A lone tryptophan stood out in the binding site of the target, a mobile element protein from Betaproteobacteria. It lay on a helix, alongside strands and loops that offered both nonpolar and charged groups. All structures and outcomes here were computed, so they are predictions of binding and not measurements.

Target sequence: MNCTAVGVDIAKHVFQVHYIDQETGEIVNKPIKRAQFLEHFANRARCLIGMEACGGAHHWARQLVKMGHEVRLIPAEFAKAFNIRNKNDAADARAIWLAVQQPGK

Starting minibinder, 75 residues: NPNYSYEDYKKMSRKELEKLIKRPNTSIEELEILLIFLAKYAAKDPAAKERYAEIKRLLERVMARRKIIEEILAQ

The two are predicted to dock like this:
Amino acid sequence: MNCTAVGVDIAKHVFQVHYIDQETGEIVNKPIKRAQFLEHFANRARCLIGMEACGGAHHWARQLVKMGHEVRLIPAEFAKAFNIRNKNDAADARAIWLAVQQPGK
Amino acid sequence: NPNYSYEDYKKMSRKELEKLIKRPNTSIEELEILLIFLAKYAAKDPAAKERYAEIKRLLERVMARRKIIEEILAQ
């Protein structure tokens, strides 16, 4: 399975994404405006997308699944275990990226 | 630059190659950290074992590209 894993930190106006570009090997860790979030995923290969399980996440998960992506809602406690260095949006998205790739889902 | 070859890198200026090498190697470190976490489960979970192999192959590609660039810069 050659599926890109993506960690998504959901916020009110801006979503932070973290993944490794499989062609270049470079880290992509960037904000995406809420209005552009679904468009970012609409024309790309199937991803494994992790998000924290929170009130707003179910809406976004349903839309991403409709596009053909696999989505996993991750308990906040589980995602916290992967915050190794800094507490910020970039680090939260990275922690979710690590968590989504673990087994037991 | 998805499948750059030796010839593609050889066409680049020394300054551009130096920038590629001097970017933080966070993808290598990120992949190594991920492998450590996946290794904890790989013996008992087939999905973790498969993912470990996928990530290992990606890490090998990234390191091979770095080696090519380093060889060009060394001349």

The binder's helix 2 lay against the target's Trp97, Leu98, Ile20 and Ile27, while helix 3 reached the target's N-terminus, Gln101 and Pro103. Each design was compared with the parent, the best sequence up to that point. Replacements always refer to the binder.

## Design 1: E54Q

E54Q ranked level with the parent and was not kept. In helix 3, Glu54 had hydrogen-bonded to the backbone of target Met1, whereas Gln54 rested against target Asn2. Binder Arg51 also lost its hydrogen bond to target Gln101. A charge at position 54 appeared dispensable.

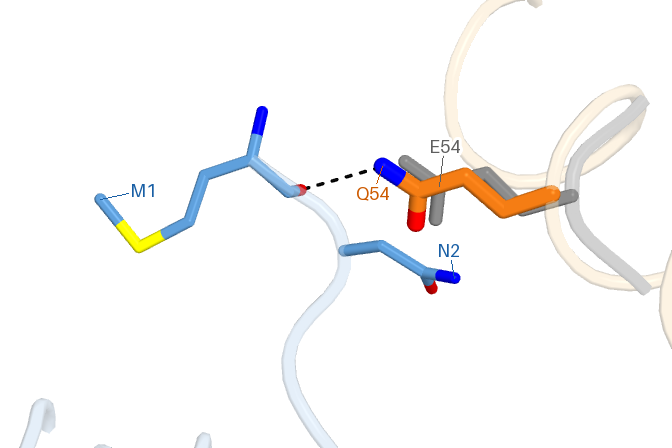
E54Q near target Met1 and Asn2, with the old side chain gray, the new one orange and target residues blue. These views use one predicted model apiece and draw its polar contacts as dashes; the text follows the consensus of the predictions, so the two can differ.

## Design 2: F37L+E50D+R51K+R61G

F37L+E50D+R51K+R61G made no real difference to the prediction, and the parent stayed. Leu37 met target Phe82 as Phe37 had, and Lys51 remained against target Gln101 without the arginine's hydrogen bond. Asp50 and Gly61 gave up marginal contacts with target Met1 and Gln22, respectively.

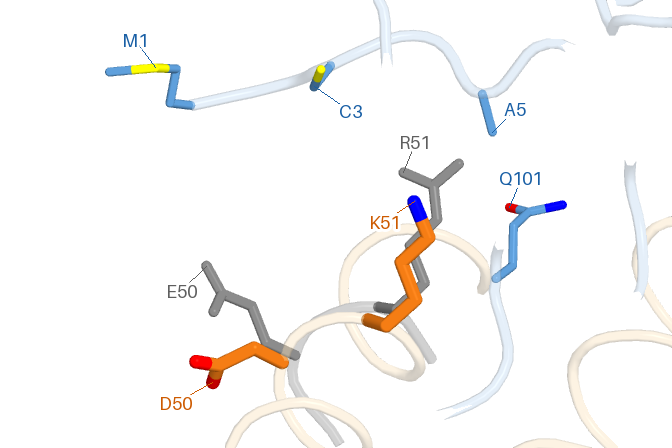
R51K and E50D with target Met1, Cys3, Ala5 and Gln101.

## Design 3: S27D+E30T+L34M+Y41S

S27D+E30T+L34M+Y41S scored far below the parent. No reliable pose emerged, leaving only the old contacts to interpret. Ser27 had bonded to the backbone of target Gly25, and Glu30 to target His18 and Arg94. Leu34 had covered target Trp97, Leu98 and Gln101, and Tyr41 had met Pro103. Disturbing so much of helix 2 together was probably too costly.

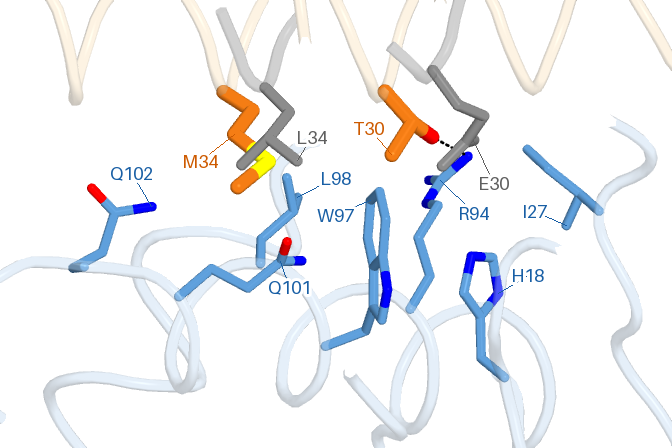
E30T and L34M with target His18, Ile27, Arg94, Trp97 and Leu98.

## Design 4: S27W+E30Q+D45S+A48V

S27W+E30Q+D45S+A48V was predicted to weaken binding greatly, and its placement was uncertain. Asp45 and Ala48 had both touched target Pro103. Tryptophan may have been too bulky where Ser27 approached the target backbone, and Gln30 could not form Glu30's salt bridge with target Arg94, but no single cause was isolated.

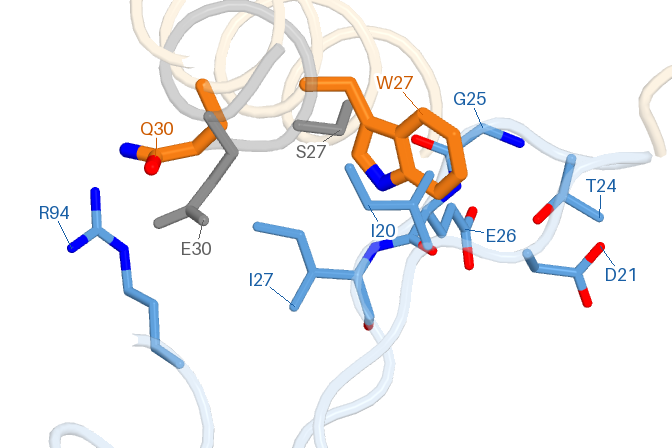
E30Q and S27W laid onto the parent's pose, near target Ile20, Gly25, Ile27 and Arg94.

## Design 5: A42V+D45S+E54M

A42V+D45S+E54M came out ahead in the prediction and became the parent. In the binder's loop, position 42 still had no stable contact, and Ser45 took over Asp45's place against target Pro103. Met54 exchanged the hydrogen bond to target Met1 for packing against Asn2. A flexible, nonpolar chain may have suited that spot, though the gain belonged to the set.

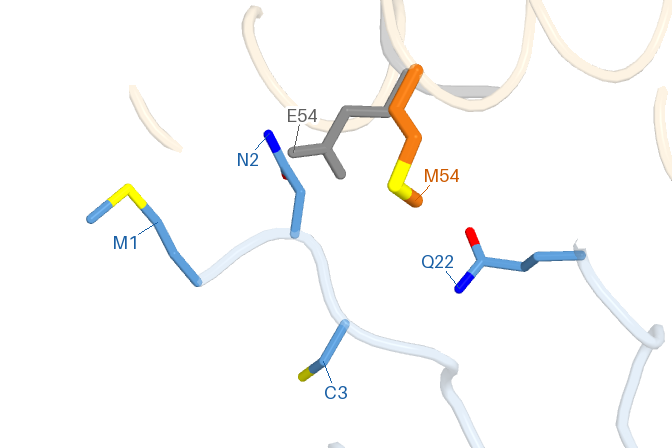
E54M with target Met1, Asn2, Cys3 and Gln22.

## Design 6: E30N+L31V+F37L+L58N

With E30N+L31V+F37L+L58N, the modelled interaction got much weaker, and no pose could be trusted. All four side chains shrank: Glu30 beside target Arg94 and Trp97, Leu31 on Ile20, Phe37 on Phe82, and Leu58 near Gln22. Since F37L had been tolerated in design 2, suspicion fell more on the other three or on their combined loss of packing.

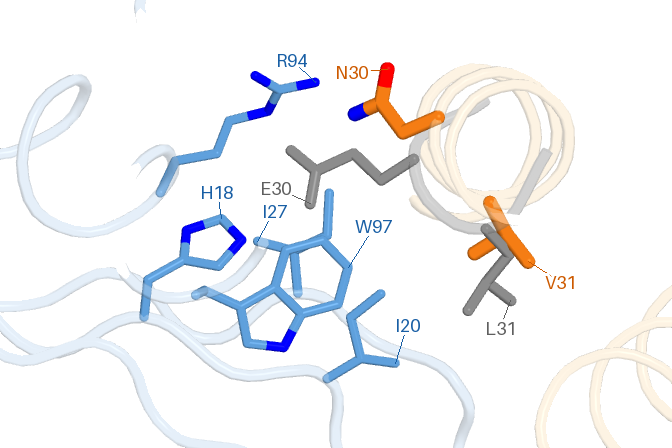
E30N and L31V laid onto the parent's pose, near target His18, Ile20, Arg94 and Trp97.

## Design 7: R61Y

R61Y ranked worse and was dropped. Arg61, in helix 3, had hydrogen-bonded to the backbone of target Gln22, and Tyr61 bonded to that of Glu23 instead. A stiff ring may have fitted this acidic loop less well than a flexible cation. Glycine had been tolerated in design 2, however, so arginine did not appear essential.

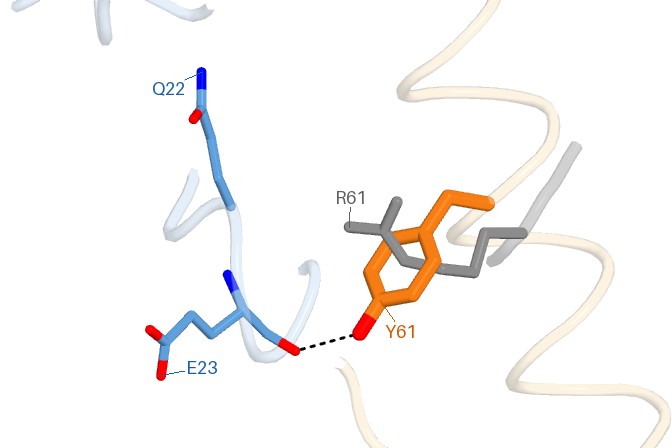
R61Y with target Gln22 and Glu23.

## Design 8: E30L

E30L was predicted to strengthen binding and was carried forward. Glu30 had formed a hydrogen bond with target His18 and a salt bridge with Arg94. Leu30 lost both, but kept the packing against target Ile27, Arg94 and Trp97 and added Leu98. The pocket seemed to be mainly hydrophobic, so the polar bonds may not have repaid the cost of burying a carboxylate.

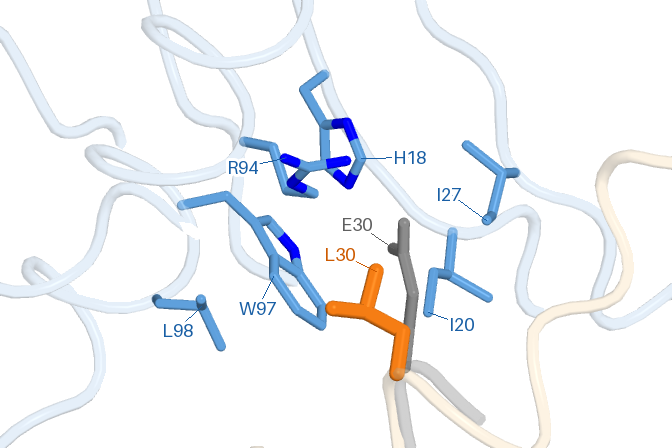
E30L with target His18, Ile27, Arg94, Trp97 and Leu98.

## Design 9: E29Y+L31P+F37L+R61I

E29Y+L31P+F37L+R61I fell far behind in the prediction, with no dependable pose. Glu29 had made no lasting contact, while Leu31, Phe37 and Arg61 had met target Ile20, Phe82 and Gln22, respectively. Proline was the likeliest culprit, because it lacks the backbone NH needed in the middle of helix 2, but it was not tested alone.

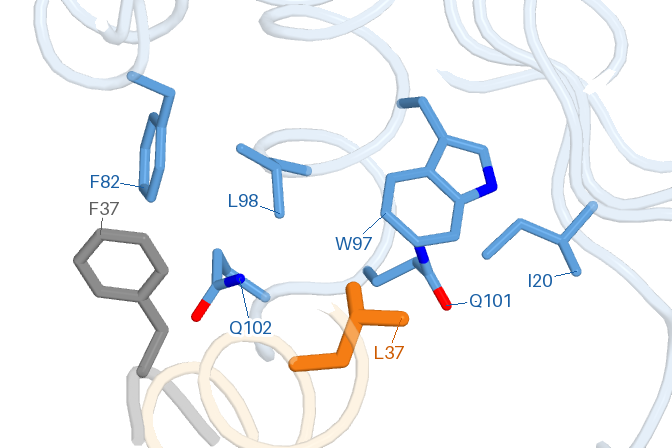
F37L laid onto the parent's pose, near target Phe82, Trp97 and Leu98.

## Design 10: L30F+L38N+L58Y+R65A

L30F+L38N+L58Y+R65A ranked much worse and could not be placed with confidence. Leu38 had only grazed target Gln101 and Gln102, as Leu58 had Ile20 and Gln22. Phenylalanine may have overfilled Leu30's pocket beside target Trp97, and alanine could not reproduce Arg65's hydrogen bond to the backbone of target Thr24.

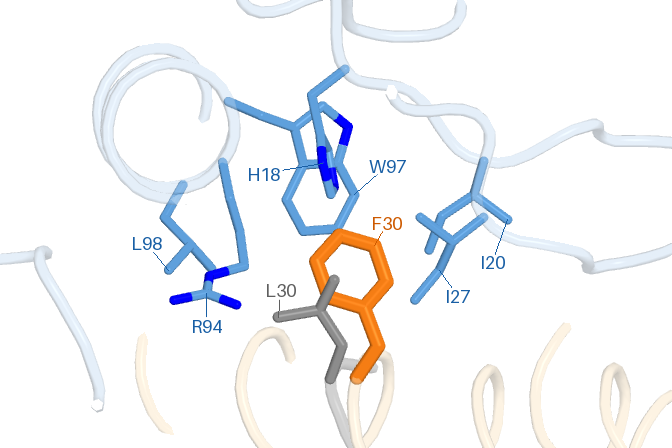
L30F laid onto the parent's pose, near target Ile27, Arg94, Trp97 and Leu98.

## Design 11: N3V+Y41H+A47E

N3V+Y41H+A47E scored about the same as the parent and was not adopted. Val3 brushed target Glu23, and His41 retained Tyr41's contact with Pro103. Where Ala47 had made no steady contact, Glu47 formed a salt bridge with target Arg72, lay against Pro103 and bonded to the Gly104 backbone. The contacts did not explain why this brought no gain.

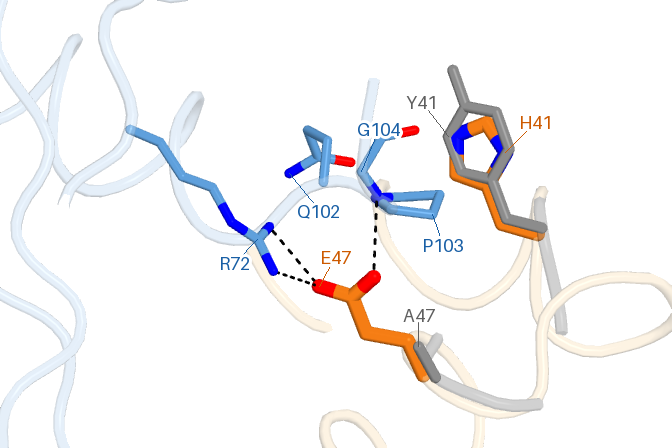
A47E and Y41H with target Arg72, Pro103 and Gly104.

## Design 12: P24L+E29D+A47E+M54E

P24L+E29D+A47E+M54E scored above the parent and replaced it. Glu47 made the same contacts as in design 11. Leu24 newly skimmed target residues 24 to 26, position 29 stayed out of contact, and Glu54 only brushed the N-terminus where Met54 had packed.

Binder Leu20 and Thr26 gained packing on target Glu26 and Ile27, and Ser27 left target Ile20 while bonding to the Ile27 backbone. Arg51 and Arg61 lost hydrogen bonds to target Gln101 and Gln22. Removing proline may have let helix 2 settle against the target strand, though this was not isolated.

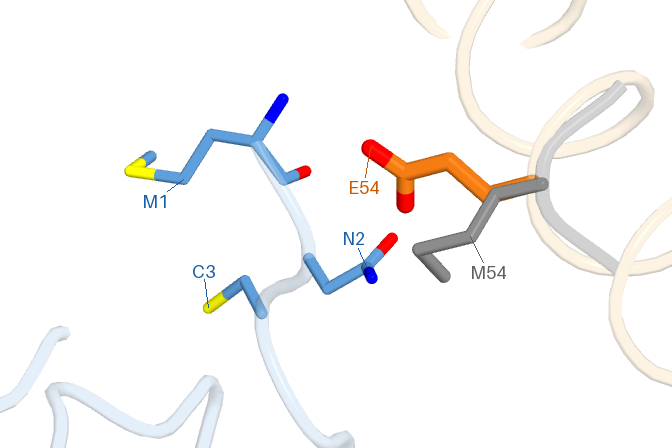
M54E with target Met1, Asn2 and Cys3.

## Design 13: R23H+R61N+R65N

R23H+R61N+R65N was predicted to weaken binding sharply. His23 lost Arg23's salt bridge with target Glu26, and the asparagines lost the hydrogen bonds from Arg61 to target Gln22 and from Arg65 to the Glu23 backbone. Binder Leu24 gained packing on target Gly25, but Ser27 lost its bond to Ile27. The shorter, largely neutral side chains probably lacked the reach and charge for this acidic stretch.

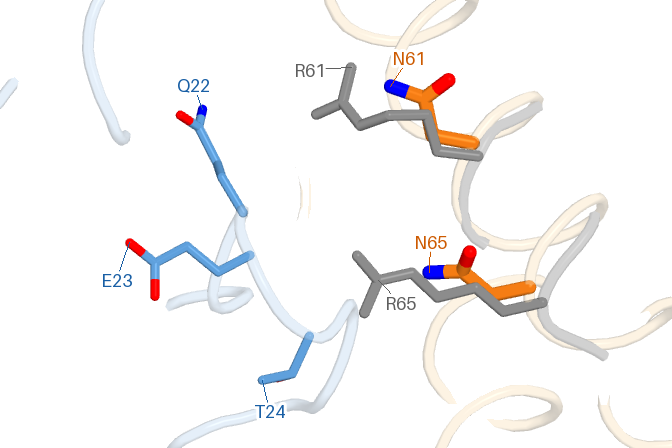
R65N and R61N with target Gln22, Glu23 and Thr24.

## Design 14: S27A

The modelled interaction got weaker with S27A. Ser27 had hydrogen-bonded to the backbone of target Gly25 and Ile27, whereas Ala27 merely rested against Ile27. Binder Ser45 also lost contact with target Pro103. The small hydroxyl seemed to matter, presumably by satisfying backbone groups along the target strand.

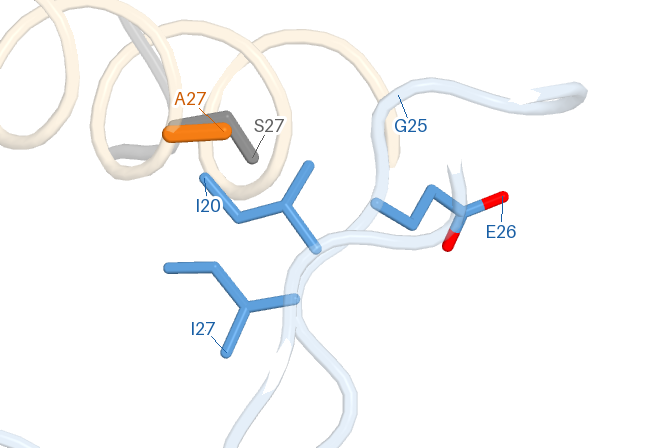
S27A with target Ile20, Gly25, Glu26 and Ile27.

## Design 15: D8E+T26A+L59A+E60Q

D8E+T26A+L59A+E60Q left the ranking essentially unchanged, so the parent was retained. Positions 8, 59 and 60 had no stable target contact before or after. Ala26 only grazed target Ile27, where Thr26 had packed, and binder Arg61 regained its bond to the Gln22 backbone. Close packing at position 26 appeared optional.

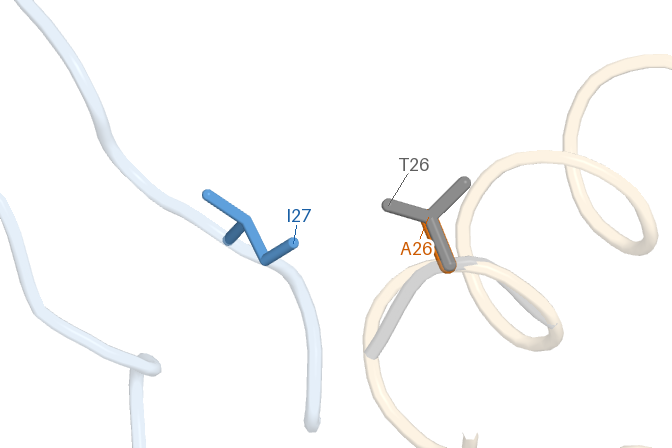
T26A with target Ile27.

## Design 16: P2R+T26D+Y41H+E54M

P2R+T26D+Y41H+E54M ranked better and became the parent. Arg2 came lightly against target Glu23, Asp26 loosened the contact with Ile27, and His41 stayed on Pro103. Met54 packed against target Asn2 and Cys3, which Glu54 had only brushed. Binder Arg51 and Arg61 recovered hydrogen bonds to target Gln101 and the Gln22 backbone. A closer fit of helix 3 was a plausible reason, but no one replacement could be credited.

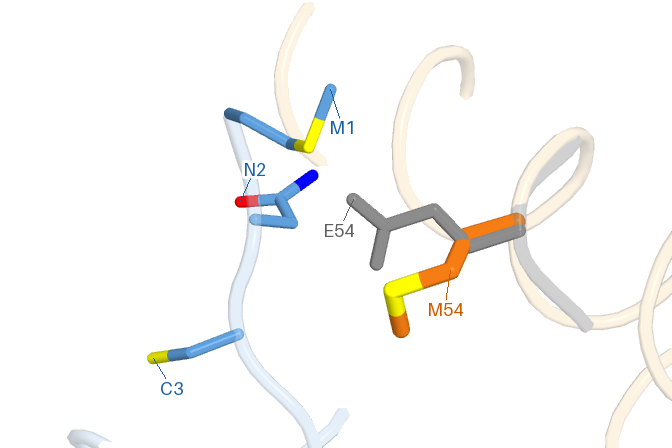
E54M with target Met1, Asn2 and Cys3.

## Design 17: L24Q+H41Q+R51Q

L24Q+H41Q+R51Q came out far behind in the prediction. Gln24 lost Leu24's light touch on the target, while Gln41 still met Pro103. Arg51 had spanned target Asn2, the Cys3 backbone and Gln101, but Gln51 kept only the hydrogen bond to Gln101. Binder Leu20 and Leu30 lost packing on target Glu26 and Leu98, although Leu58 gained Gln22. Lysine had been tolerated at position 51, so length or charge may have mattered there.

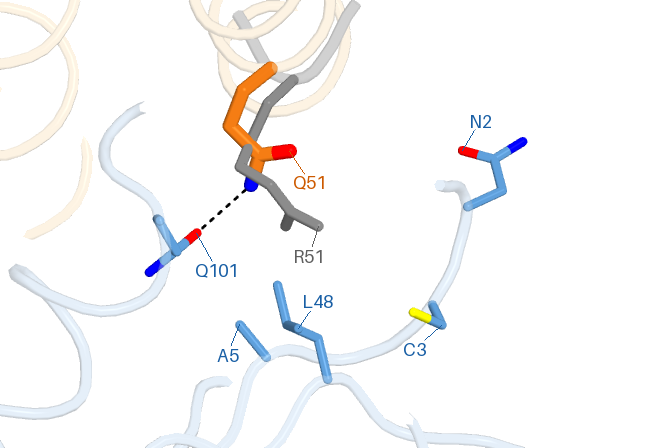
R51Q with target Asn2, Cys3, Leu48 and Gln101.

## What the predictions favor

Design 16 was the best overall and ranked far better than the start, with a confidently modelled interface. It carried P2R+P24L+T26D+E29D+E30L+Y41H+A42V+D45S+A47E+E54M.

Final sequence: NRNYSYEDYKKMSRKELEKLIKRLNDSIDLLEILLIFLAKHVAKSPEAKERYAMIKRLLERVMARRKIIEEILAQ

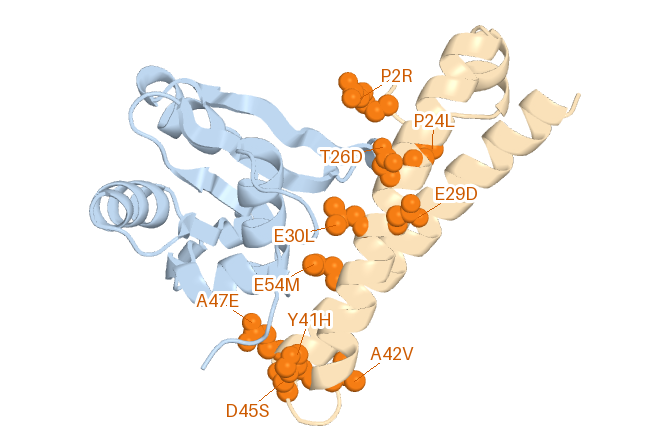
The final complex, with the target pale blue, the binder pale orange and side chains that differ from the start as orange spheres.

The predictions favored a nonpolar face on binder helix 2, with Leu30 and Leu34 against target Trp97 and Leu98, Leu31 on Ile20, Ile33 on Ile84 and Phe37 on Phe82. Single replacements gave the clearest evidence, favoring leucine over glutamate at position 30, serine over alanine at 27, and arginine over tyrosine at 61.

Combined replacements lent weaker support to long cations at binder positions 23, 61 and 65, facing the target's acidic stretch from Gln22 to Glu26, and at 51, between its N-terminus and Gln101. Glu47 complemented target Arg72, and Met54 suited the N-terminus, though neither was shown to help alone.

The predictions argued against stripping the arginines together or losing the Ser27 hydroxyl. Less certainly, they disfavored proline at position 31, bulky rings at 27 or 30, and shrinking several side chains on the contact face of helix 2 at once.